# A nanobody on the helical face of a Vibrio DUF3316 protein

The surface this nanobody covers, on a DUF3316 domain-containing protein from Vibrio, is built mostly from helices and their adjoining loops. Acidic and basic side chains lie there among serines and nonpolar residues.

Target sequence: MIKVVSIATILMIASTAATAGGYRMYSDTKVVNGDSAISKEAAYAQGRDIISDIDSMSSQELTRHLSLGLWHPEVTRSLEIKDSTVTLTEKMGADGQITYQPVVHVDYNYRAFDRD

Starting nanobody: EVQLVESGGGVVQPGGSLRLSCAASGFTFSSYSMSWVRQAPGKGPEWVSSISRKGAITLYADSVKGRFTISRDNSKNTLYLQMNSLRPEDTALYYCARDNYNSDSNSPLEAIDHSSQGTLVTVSS

A model of the two together, with the target as the first chain:
Amino acid sequence: MIKVVSIATILMIASTAATAGGYRMYSDTKVVNGDSAISKEAAYAQGRDIISDIDSMSSQELTRHLSLGLWHPEVTRSLEIKDSTVTLTEKMGADGQITYQPVVHVDYNYRAFDRD
Amino acid sequence: EVQLVESGGGVVQPGGSLRLSCAASGFTFSSYSMSWVRQAPGKGPEWVSSISRKGAITLYADSVKGRFTISRDNSKNTLYLQMNSLRPEDTALYYCARDNYNSDSNSPLEAIDHSSQGTLVTVSS
């Protein structure tokens, strides 16, 4: 139905999500990139540390440190981390060295009132 | 009782480097995200960089990305800012600051609950 369309269309579909009790629930994904490492083991360890830092944060800290753009306190308080996964991006530099960048995908939801 | 004492400021030529340090006491340092803030002469405060509790997540203002590196050593209760490729527009009073994890603000600057007195960095040819 909608997978033919751009990312902008995906955002419109999220904005039409059903509301519950005067709130709409929104779901989104934030990507947090770590620093490149010379081994897969080091890259995954960094990803685990990123997840540990995310798990230690309050909802207000998450909004600021992940730049989620959730500015109303009641919206921020509804923030819930659904899942966090780590993948690696493998890159070869000009010198032929291979490095691995951990990429943390943070799936979250929040509730917000519709504006009128 | 919360104390933040920074050091490492001074005068450098354009293209030079400085490393700022901030010694923390009077609180559990590893339980707080930390920030660097600067204030140029005649301007308001500008957020520079933030670092998460374990140091795994770092953020930078666009004006300093690629040149500045924030880090922390929780075993020494110390926050750092490595400043490379310094420019005259980096001239400012630099403060280390503690984030208030209970703040309602989504702005890093407005979330700060304690800051140091500041150390002057002057970049001058």

Residues are numbered sequentially along each chain, not by an antibody scheme. Every structure and every effect on binding described here comes from computation, not experiment.

In the starting complex, the binder's CDR2 loop lies against the target helix around Asp53, while CDR3 runs past target Arg64 toward Trp71 and Pro73. Each variant is compared with the parent, the best design up to that point.

## CDR3 beside target Gln60 and Arg64

S103G ranks higher than the starting design and becomes the parent. Binder Ser103 hydrogen-bonds through its backbone to target Arg64, whereas glycine only grazes target Gln60. Elsewhere, binder Ser50 gains a hydrogen bond to that arginine and binder Lys54 settles against target Asp49 and Ser52, although other contacts lapse. The local contacts do not explain the gain, which may reflect glycine's backbone freedom.

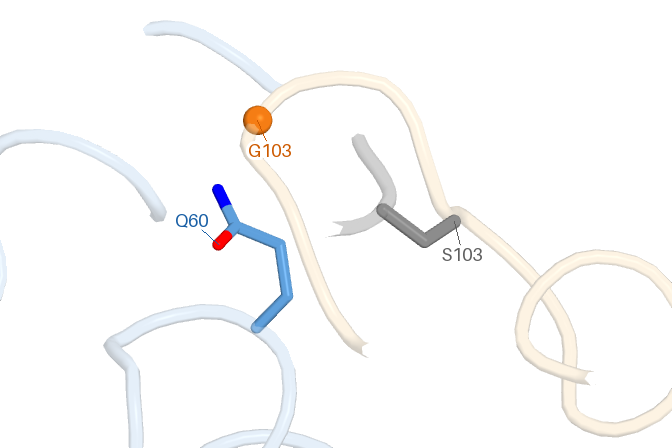
S103G near target Gln60, with the old binder laid onto the new pose, the old side chain in gray, the new residue in orange and the target in blue. Each close-up shows one of several predicted models, with close polar atoms joined by dashes; only those that persist from model to model count as bonds in the text.

G55S+Y101F is predicted to diminish binding and is dropped. Binder position 55 merely brushes target Asp53 as either glycine or serine. Phe101 keeps the tyrosine's packing against target Gln60, Glu61 and Arg64 and adds His65, but the hydrogen bond to Arg64 disappears. So does the salt bridge from binder Lys54 to target Asp49. Either mutation could be responsible.

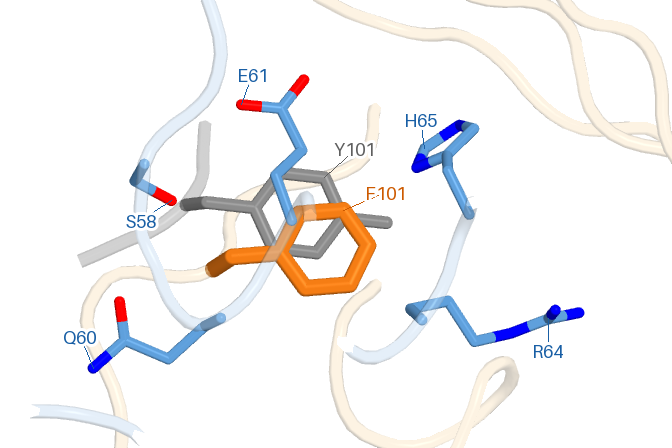
Y101F among target Ser58, Gln60, Glu61, Arg64 and His65.

## The surface between target Asp53 and His65

S52Y ranks far lower than the parent. Binder Ser52 rests on target Asp53 and hydrogen-bonds to it. Tyrosine contacts target Asp53 and Met57 without that bond, and the pose shifts, parting binder Ser33 from target Glu61 and breaking the salt bridge of binder Lys54. The ring is probably too large for the space.

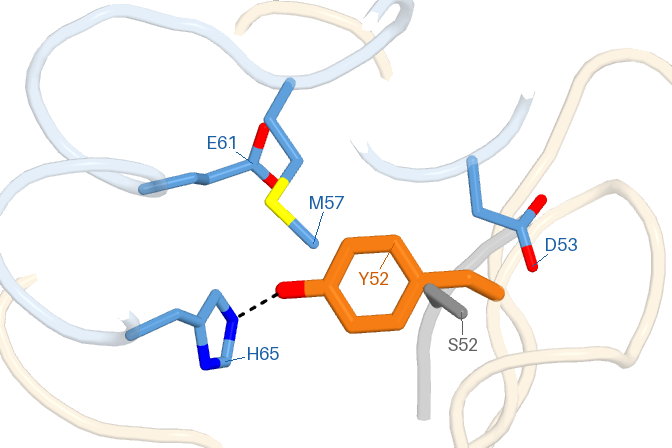
S52Y with target Asp53, Met57, Glu61 and His65.

S52A leaves predicted binding about the same, and the parent stays. Alanine gives up the hydrogen bond but still touches target Asp53, to which binder Ile57 gains packing and a backbone hydrogen bond. Small size seems to matter more here than the hydroxyl.

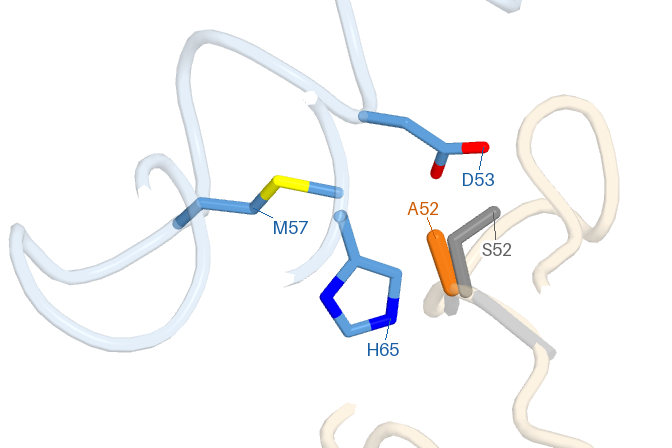
S52A beside target Asp53, Met57 and His65.

The S33K variant is expected to be a far weaker binder. In the parent, binder Ser33 hydrogen-bonds to target Glu61. Lysine might seem a natural partner for that acid, but the variant cannot be placed reliably on the target, so its contacts are unknown. A long, charged side chain may be hard to accommodate here.

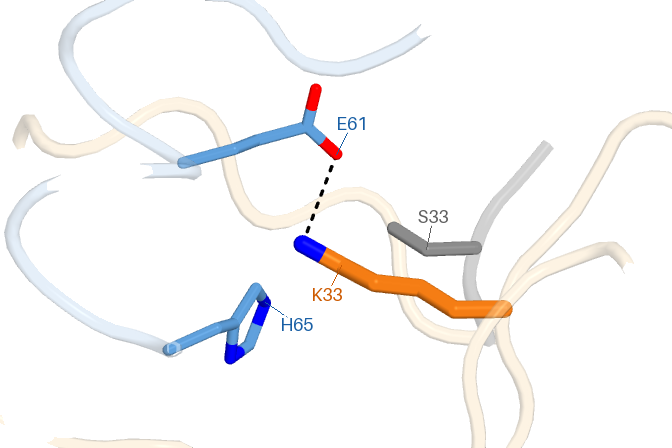
S33K with target Glu61 and His65.

## CDR2 and CDR3 along the helices

With R53W+Y101N, the design ranks far lower. Binder Arg53 forms a salt bridge with target Glu61; tryptophan packs and hydrogen-bonds at target Asp53 and Ser56 but offers no charge. Binder Asn101 trades the tyrosine's side-chain contacts for a backbone hydrogen bond to target Ser58. The missing salt bridge is a plausible cause, though this variant does not separate the mutations.

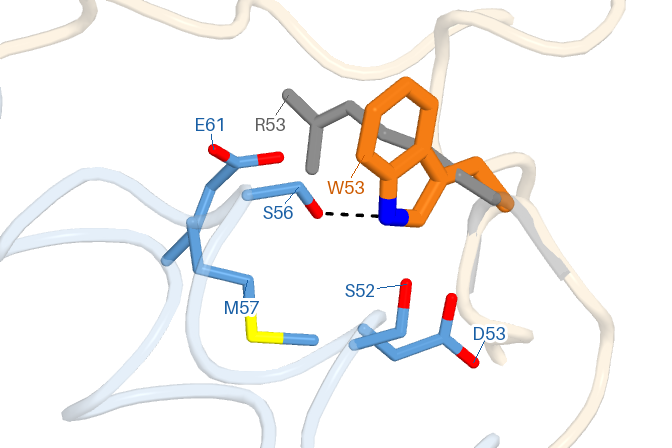
R53W among target Ser52, Asp53, Ser56, Met57 and Glu61.

A56G+I57T is predicted to diminish binding sharply. In the parent, binder Ala56 lies against target Asp49 and Ile50, its backbone bonded to target Asp53, while binder Ile57 covers target Ile54. No dependable complex emerges for the variant. Both mutations remove nonpolar surface, which suggests that this patch needs covering, but their shares are unknown.

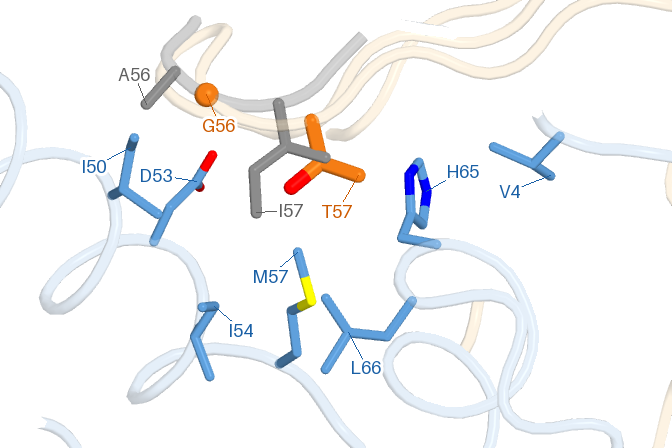
A56G+I57T with target residues including Ile50, Asp53, Ile54 and Leu66.

Y101G ranks about level with the parent and is not kept. The tyrosine's packing against target Gln60, Glu61 and Arg64 goes, along with its hydrogen bond to Arg64. In exchange, the glycine backbone bonds to target Ser58, and binder Ile57 reaches target Ile50 and Leu66. Despite its broad contacts, the ring appears dispensable.

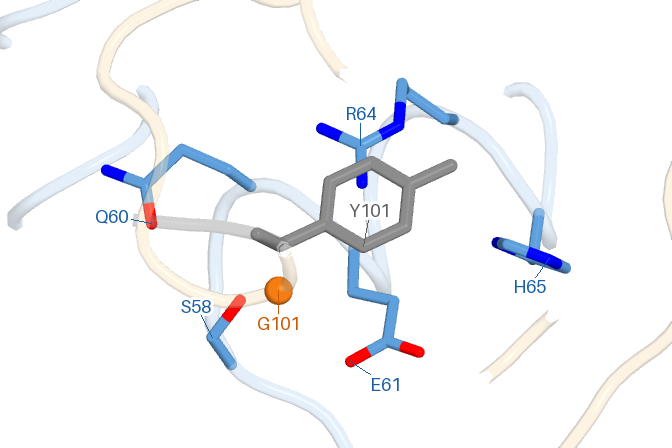
Y101G near target Ser58, Gln60, Glu61, Arg64 and His65.

## Facing target Glu61 and His65

S33I+N106L is predicted to boost binding, and both mutations pass into the new parent. Binder Ile33 replaces the serine's hydrogen bond to target Glu61 with packing against Glu61 and His65. Binder Asn106 has no steady partner, while leucine lightly touches target Gln60, Leu70, Trp71 and Thr76. Even polar side chains offer methylene groups or ring faces to pack against, so added nonpolar contact may explain the gain, though neither mutation can be credited alone.

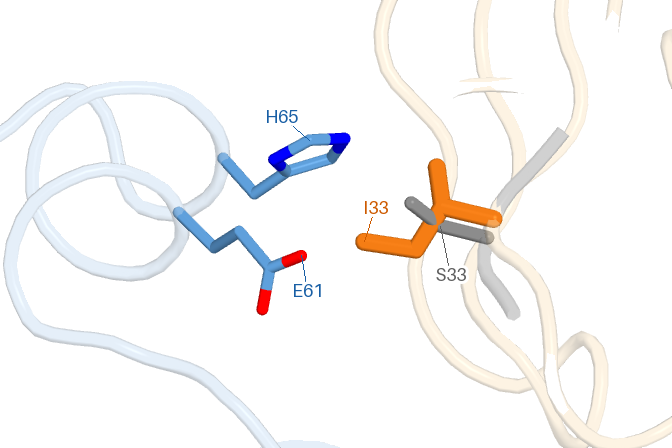
S33I beside target Glu61 and His65.

D99Y makes little difference to predicted binding, so the aspartate remains. Binder Asp99 only skims target Arg64, whereas tyrosine lies against target Glu61 and His65. Binder Ile57 meanwhile loses touch with target Ile50, which may offset the new packing.

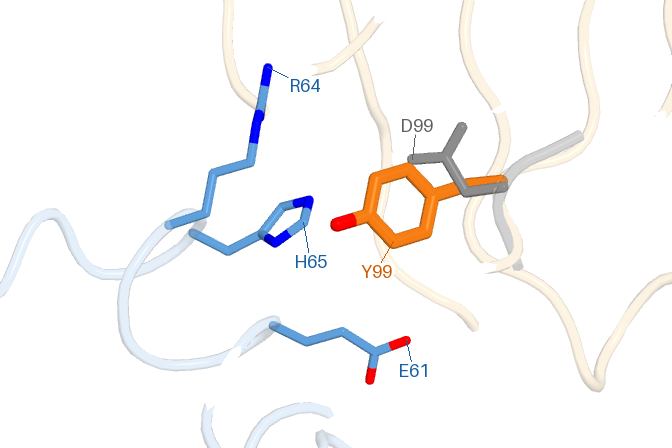
D99Y with target Glu61, Arg64 and His65.

## Charged side chains in CDR3 and CDR2

The D104A variant is expected to be a weaker binder. In the parent, binder Asp104 rests on target Pro73 and forms a salt bridge with target Arg77. Alanine, short and uncharged, holds no lasting contact with the target.

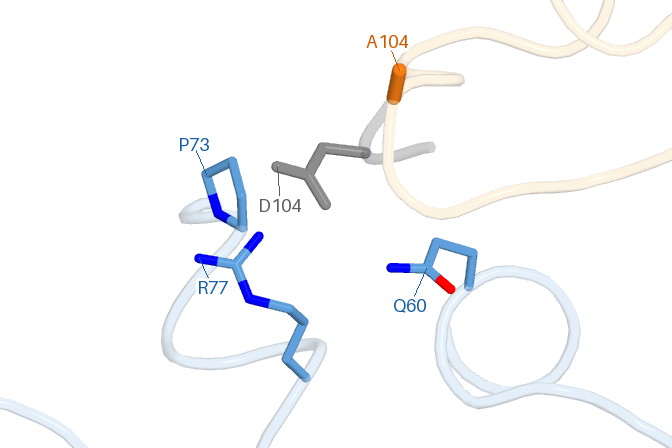
D104A near target Gln60, Pro73 and Arg77.

D104S also ranks lower. Serine preserves the contact with target Pro73 but not the salt bridge, suggesting that in this parent packing alone cannot replace the carboxylate.

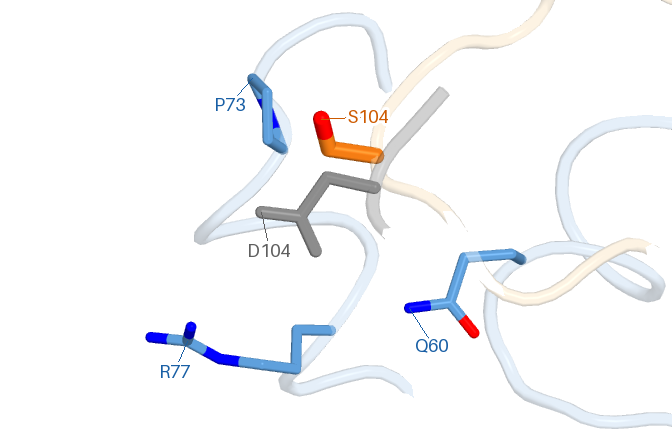
D104S with target Gln60, Pro73 and Arg77.

R53S is predicted to diminish binding greatly. Serine still hydrogen-bonds to target Asp53 and Ser56, but the arginine's salt bridge to target Glu61 is gone. That acid now has the like charge of binder Asp99 nearby, and binder Lys54 loses its pairing with target Asp49. This single mutation supports the inference that binder position 53 needs reach and positive charge.

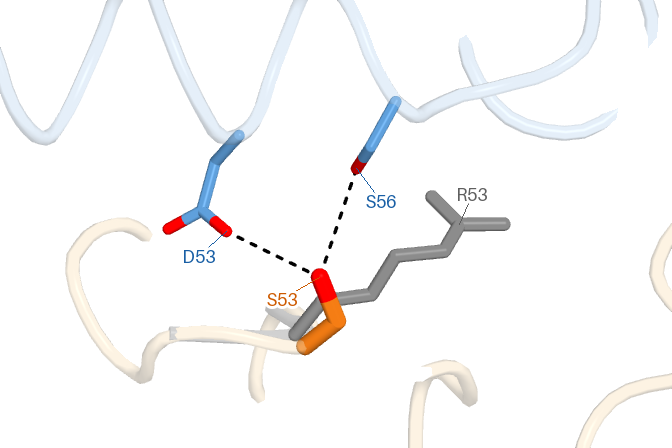
R53S beside target Asp53 and Ser56, with the old binder laid onto the new pose.

With D104Q, the design ranks far lower. Glutamine keeps neither of the aspartate's contacts with target Pro73 and Arg77, the pose shifts, and binder Ile57 leaves target Ile50. Lost charge is common to alanine, serine and glutamine; the shift may account for the larger penalty here.

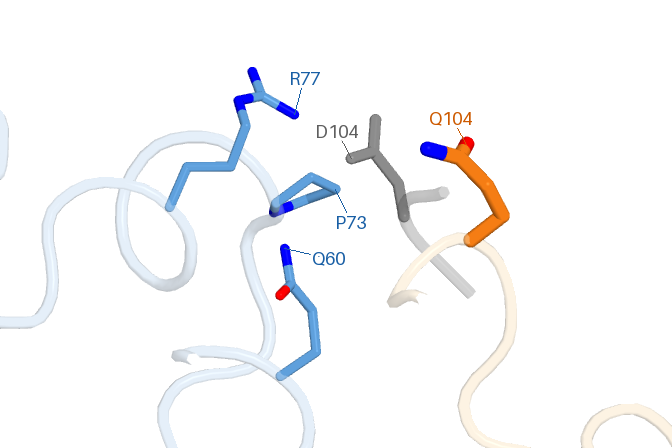
D104Q alongside target Gln60, Pro73 and Arg77.

## CDR3 over target Ser58, Arg64 and His65

Y101P is expected to give a stronger binder and is carried forward. Proline exchanges the tyrosine's packing against target Glu61 and Arg64 for a backbone hydrogen bond to target Ser58. Binder Asp99 gains a hydrogen bond to target His65, and the backbone of binder Asn100 gains one to target Arg64. The gain comes even though Asp99 sits near the like charge of target Glu61 and binder Asp104 loses its salt bridge. Because glycine makes the same bond to Ser58 without benefit in an earlier parent, proline may help by restraining the loop.

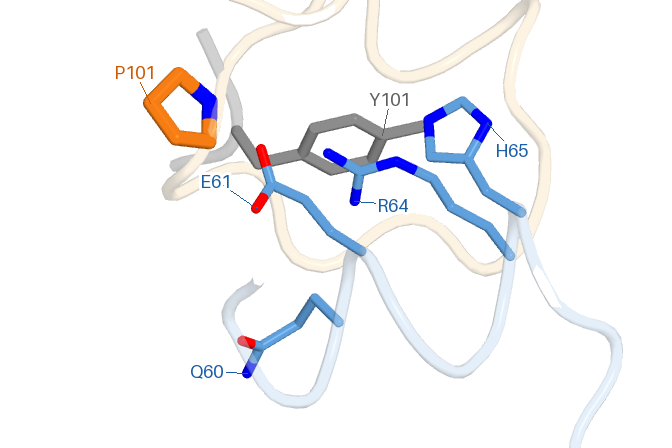
Y101P among target Gln60, Glu61, Arg64 and His65.

P108L ranks about the same as the parent, which keeps its proline. Both side chains lie against target Arg64 and His65, so either nonpolar shape seems to serve.

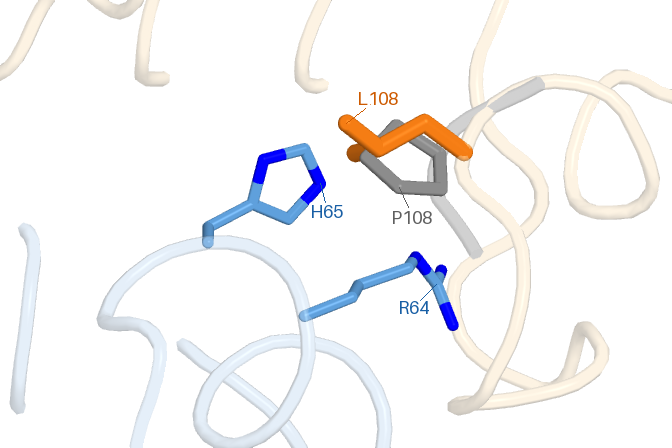
P108L beside target Arg64 and His65.

## The patch at target Ile50 and Ile54

I57L is predicted to diminish binding and is set aside. Binder Ile57 covers target Ile50 and Ile54, whereas leucine meets target Leu66 instead. Binder Lys54 also loses its salt bridge to target Asp49, and binder Leu106 its contact with target Thr63. As the side chains are isomers, the position of the branch probably determines the fit.

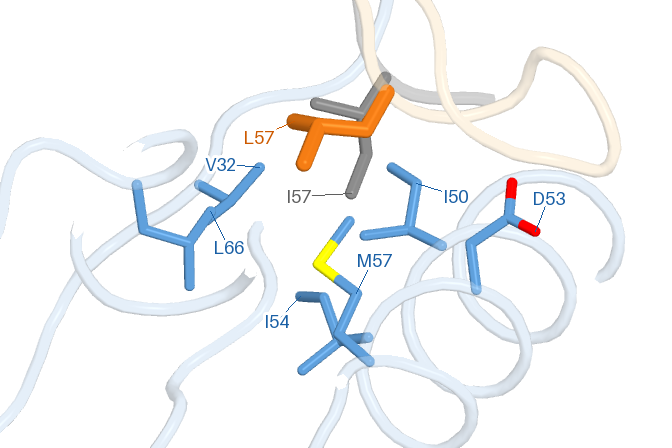
I57L with target residues including Ile50, Ile54, Met57 and Leu66.

## The whole interface

The best design carries S33I+Y101P+S103G+N106L. It ranks far higher than the start, and its interface is predicted with confidence.

Final nanobody: EVQLVESGGGVVQPGGSLRLSCAASGFTFSSYIMSWVRQAPGKGPEWVSSISRKGAITLYADSVKGRFTISRDNSKNTLYLQMNSLRPEDTALYYCARDNPNGDSLSPLEAIDHSSQGTLVTVSS

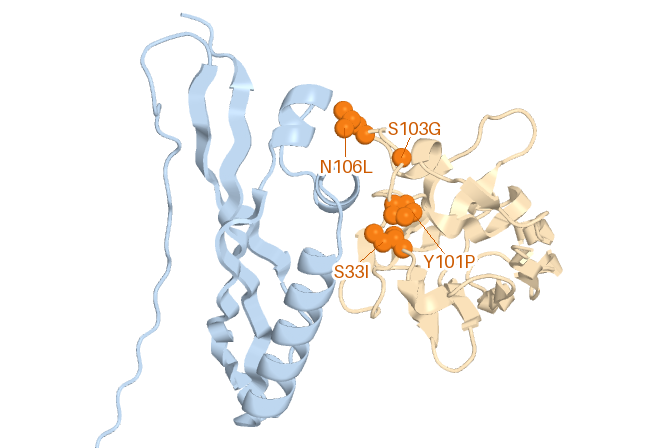
The final complex, with the target pale blue, the binder pale orange and side chains that differ from the start as orange spheres.

The predictions favor a CDR2 that answers the target's acids with positive charge: binder Arg53 pairs with target Glu61, and binder Lys54, never itself varied, with target Asp49. Beside them, they favor serine or alanine at binder position 52, and Ala56 with Ile57 over the target's nonpolar patch. Binder Ile33 and Leu106 are favored as a pair.

In CDR3, the preference is for proline at 101 and glycine at 103, with the loop backbone hydrogen-bonding to target Ser58 and Arg64. Aspartate is preferred at binder position 104, though its salt bridge does not persist in the final design, while positions 99 and 108 tolerate the replacements tried. The changes to avoid in the binder are a bulky ring at 52, lysine at 33, neutral residues at 53 or 104, leucine at 57, and trimming 56 and 57 together.